Client: Which residue stands out at this site on the bacterial DUF5680 domain-containing protein?

Consultant: An arginine on one of its helices, which meets the starting nanobody through charge, hydrogen bonding and packing. The structures and binding effects I describe are all computed, and none has been tested experimentally.

Client: The target is: MRTFAHRLPPSCRTRQLEYRDGLFFYRGVYVGMGYFVGQEIVYYEDQPGWSMSYAGGVVPAISNRVEIGTIYIFLRMALRHVPADQPYRGPQLFRDGLYLYTNHSQGTLDDFSGHEIIACDQHKVYELQYAGGFLR

The starting nanobody is: QVQLVETGGGLVQAGGSLRLSCATSGFTFSIFDLGWYRQAPGKERELVASILSDGITYYADSVKGRFTISRDNAKNTISLEMNSLKPDDTAVYYCNIELPFGRPASNWGQGTQVTVSS

Numbering is sequential along each chain, rather than an antibody scheme. In what direction, if any, would the nanobody replacements D33->S in CDR1 and Y58->D in CDR2 move binding?

Consultant: Sharply downward, by prediction, with no reliable placement on the target. D33 forms a salt bridge with target R76, and Y58 rests against target I73. Losing the charge pair, the aromatic surface or both could be responsible.

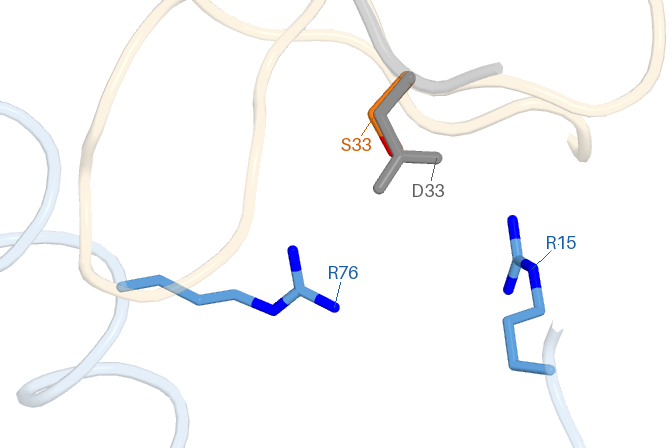
D33->S is laid onto the earlier pose near target R15 and R76, with the old side chain gray, the new one orange and target residues blue. These views use one predicted model apiece and draw its polar contacts as dashes; the text follows the consensus of the predictions, so the two can differ.

Client: How would S106->A and N107->H in CDR3 change engagement?

Consultant: They are predicted to strengthen it, making this the best design so far. H107 keeps the asparagine's hydrogen bond and packs against the same partner, target D21, which may explain the gain. Position 106 trades a faint contact with target P87 for one with Y19.

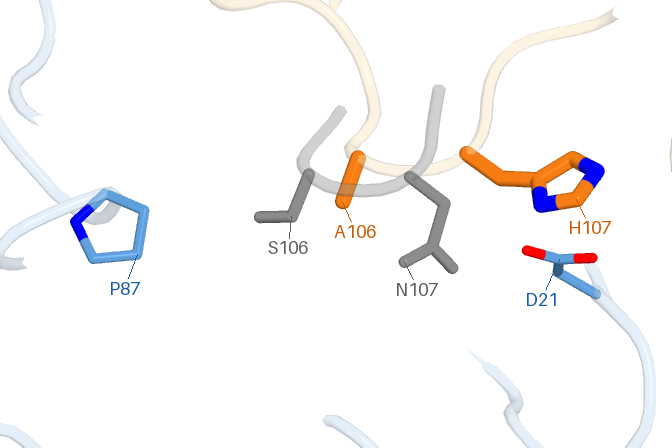
N107->H and S106->A are shown with target D21 and P87.

Client: How does a variant with F27->I in CDR1 and S53->E in CDR2 stack up against that?

Consultant: Ahead in predicted binding, so both carry forward. S53 has no lasting partner, whereas the longer, negative glutamate forms a salt bridge with target R13, a plausible benefit. Position 27 only grazes target Y19 either way.

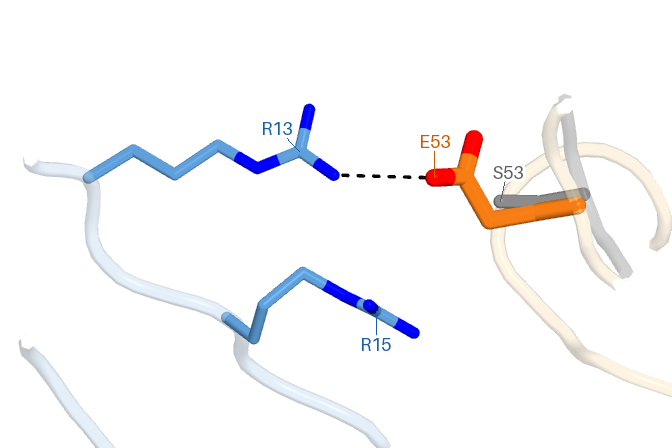
S53->E is shown with target R13 and R15.

Client: Where does a variant with F32->R in CDR1 and E98->R in CDR3 land?

Consultant: Far below the best design so far, with no dependable pose predicted. F32 lies against target L17, and E98 pairs with target R76 and R80, the arginine I began with. The replacements probably put charge against a greasy patch and turn attraction into repulsion.

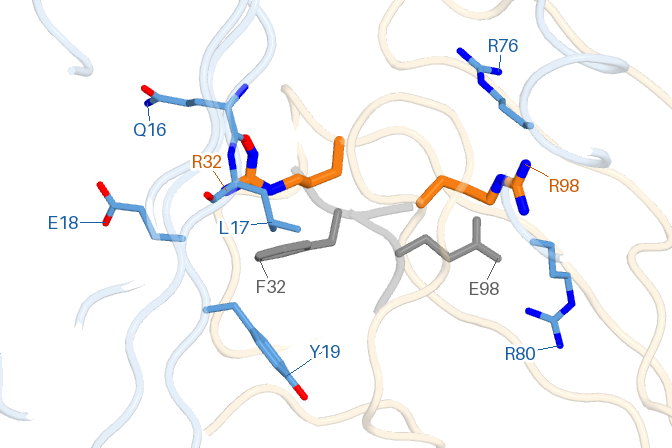
E98->R and F32->R are shown with target L17, Y19, R76 and R80.

Client: Is binding worse or better with F101->H and H107->N in CDR3?

Consultant: Much worse, as modeled. F101 sits among target F36, Y54, L75 and L79, while histidine touches only Y30 and F36. A smaller, polar ring likely suits that hydrophobic pocket poorly. N107 retains the contacts with target D21, though its share of the loss is unknown.

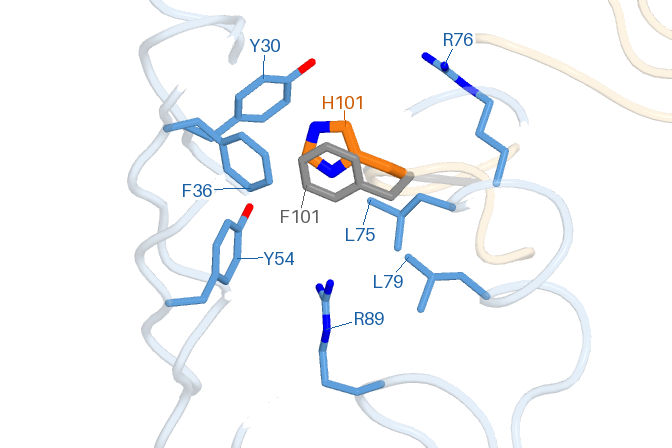
F101->H is shown with target Y30, F36, Y54, L75 and L79.

Client: Which way would I97->L and L99->H in CDR3 move binding?

Consultant: Downward, the models suggest. Both original residues touch target Y19, and L99 also meets Y26. Afterward the pose shifts: L97 brushes target R80, H99 moves to target L17 and Y30, and the nanobody's N-terminus loses contacts. The tyrosines seem to suit the original nonpolar pair.

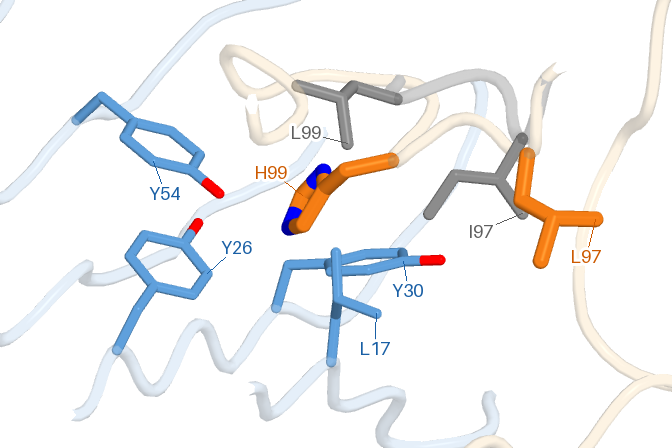
L99->H and I97->L are shown with target L17, Y26, Y30 and Y54, with the old binder laid onto the new pose.

Client: What would F32->W in CDR1 and R103->L in CDR3 do to engagement?

Consultant: Weaken it greatly, by prediction, leaving no trustworthy pose. Leucine cannot reproduce R103's salt bridge with target E40, and tryptophan may be too bulky where F32 meets target L17.

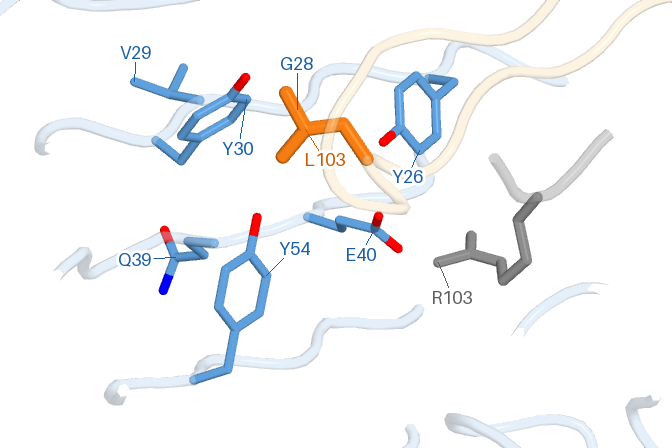
R103->L is laid onto the earlier pose near target Y26, Y30, E40 and Y54.

Client: How does a variant with S50->E and L52->V in CDR2 compare with the best design so far?

Consultant: It is expected to fall behind. Position 50 exchanges a hydrogen bond to target R80 for salt bridges with R76 and R80, while position 52 still just skims R76. However, nanobody I31 and P100 lose touch with target L17, which may outweigh the new charge pairs.

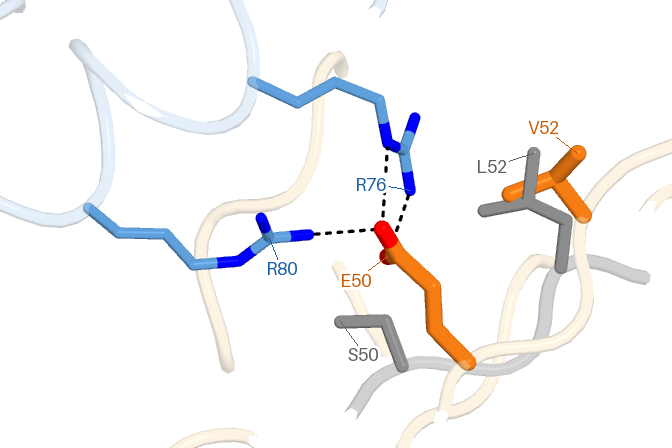
S50->E and L52->V are shown with target R76 and R80.

Client: Where do I27->L in CDR1 and A106->V in CDR3 put the design?

Consultant: Far lower in predicted binding. Position 27 loses its slight contact with target Y19, and position 106 keeps its own. The pose shifts, and nanobody Q1 and V2 lose contacts with target R20, D21 and G22. The faint local contacts don't explain so large a drop.

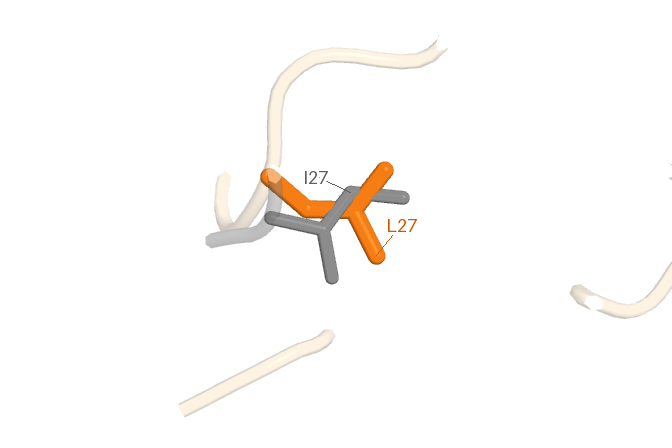
I27->L is shown with the old binder laid onto the new pose and no target residue close enough to draw.

Client: Is binding better or worse with S50->W in CDR2 and P100->F in CDR3?

Consultant: Neither; it is predicted to stay about level, so neither is kept. Proline touches target L17 and Y30, and phenylalanine extends that contact across R15, Q16, G28, V29 and E40. Tryptophan, though, gives up serine's hydrogen bond to target R80. A gain and a loss may cancel.

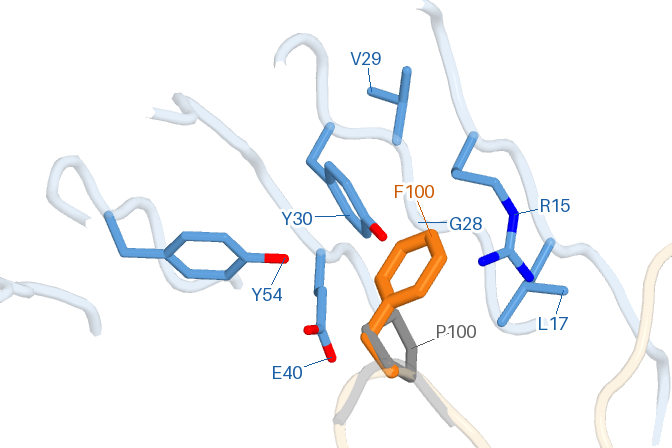
P100->F is shown with target R15, L17, G28, V29, Y30 and E40.

Client: In what direction would L52->Q in CDR2, together with P100->F, move binding?

Consultant: Upward in the predictions, and this becomes the best design so far. F100 spreads over the same strands, and S50 remains. Glutamine's amide hydrogen-bonds to target R76, which leucine only grazes, although nanobody E98 loses its bridge to that arginine. Neither replacement appears alone, so the credit goes to the pair.

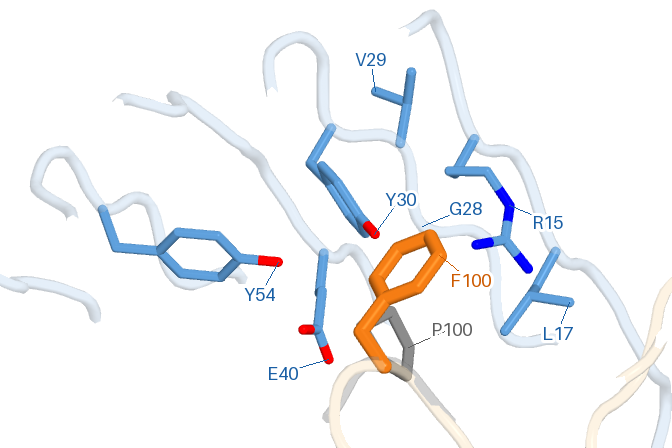
P100->F is shown beside target L17, Y30, E40 and Y54.

Client: How would I31->L in CDR1 and H107->Y in CDR3 affect engagement?

Consultant: They are expected to weaken it. Position 31 swaps packing against target L17 for a backbone hydrogen bond to target R15. Tyrosine still touches target D21 but lacks histidine's hydrogen bond, perhaps because its hydroxyl sits too far out.

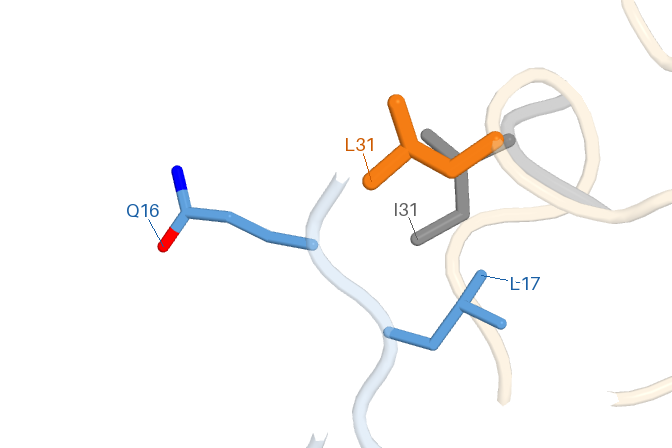
I31->L is shown with target Q16 and L17.

Client: How does a variant with G102->Y and P104->E in CDR3 stack up?

Consultant: Far behind, by prediction, and without a credible pose. G102's backbone hydrogen-bonds to target R80, while P104 has no steady partner. Flexible glycine and rigid proline may both help shape the loop.

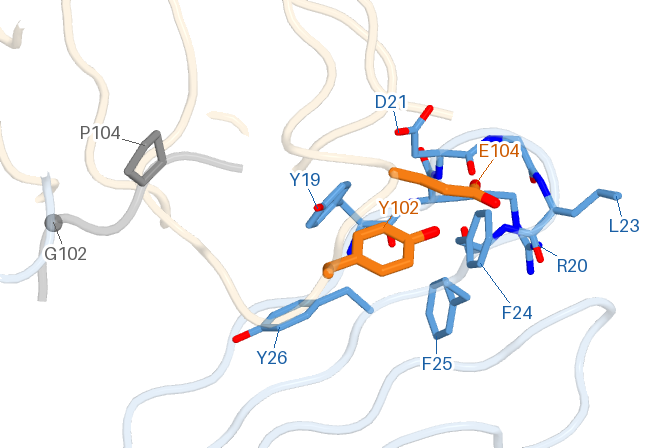
G102->Y and P104->E are laid onto the earlier pose near target Y19 through Y26.

Client: Where does a variant with D33->E in CDR1 and F101->Y in CDR3 land?

Consultant: Far below the best design so far in predicted binding, with its placement uncertain. Extra length could disturb position 33's salt bridge with target R76, and tyrosine would bring a hydroxyl into the pocket around target F36, L75 and L79.

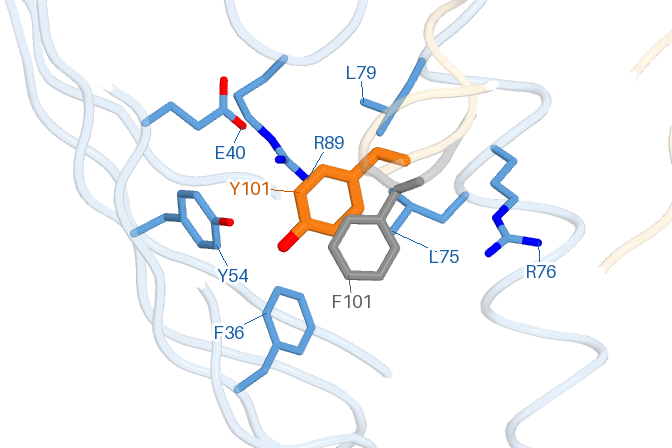
F101->Y is shown with target F36, Y54, L75 and L79.

Client: Is binding worse or better with E53->D in CDR2 and G102->P in CDR3?

Consultant: Much worse, as computed, and the pose is different. E53 by now only brushes target R15, whereas aspartate bridges to R13 and R15. Proline contacts target L79, V82 and R89 but loses glycine's hydrogen bond to R80, and its constrained backbone may distort the loop.

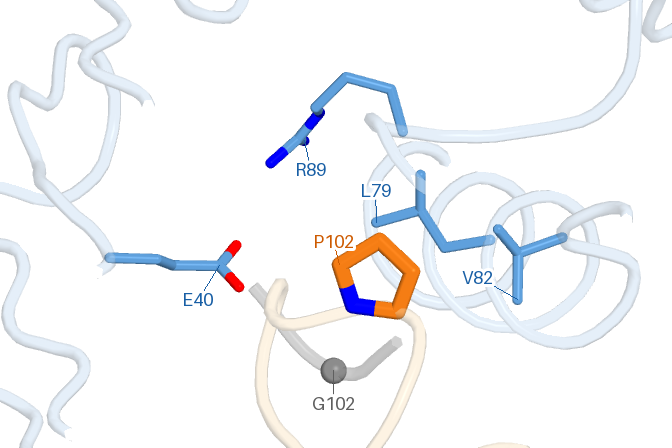
G102->P is shown with target E40, L79, V82 and R89, with the old binder laid onto the new pose.

Client: Which design is best overall?

Consultant: The one carrying F27->I, L52->Q, S53->E, P100->F, S106->A and N107->H. It has a confidently modeled interface and far better predicted binding than the start.

Its sequence is: QVQLVETGGGLVQAGGSLRLSCATSGITFSIFDLGWYRQAPGKERELVASIQEDGITYYADSVKGRFTISRDNAKNTISLEMNSLKPDDTAVYYCNIELFFGRPAAHWGQGTQVTVSS

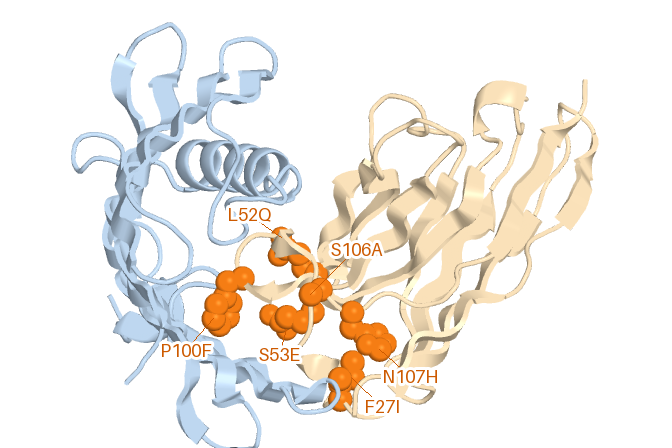
The final complex shows the target in pale blue, the binder in pale orange and the side chains that differ from the start as orange spheres.

Client: So what does this target want from a binder?

Consultant: The predictions favor a nonpolar center with polar partners around it, though paired replacements leave individual contributions uncertain. Nanobody F100 covers the target's strands, F101 fills the pocket by target F36, L75 and L79, and nanobody I31, F32, I97 and L99 cover target L17, Y19 and Y26.

Target R76 and R80 suit the nanobody's acidic D33 and E98, with hydrogen bonds from S50, Q52 and the G102 backbone. Target E40 suits positive R103, and target D21 suits hydrogen bonding from H107 and Q1.

The predictions argue against polar rings at nanobody position 101, replacing G102, removing or reversing those charges, and adding salt bridges at the expense of existing packing.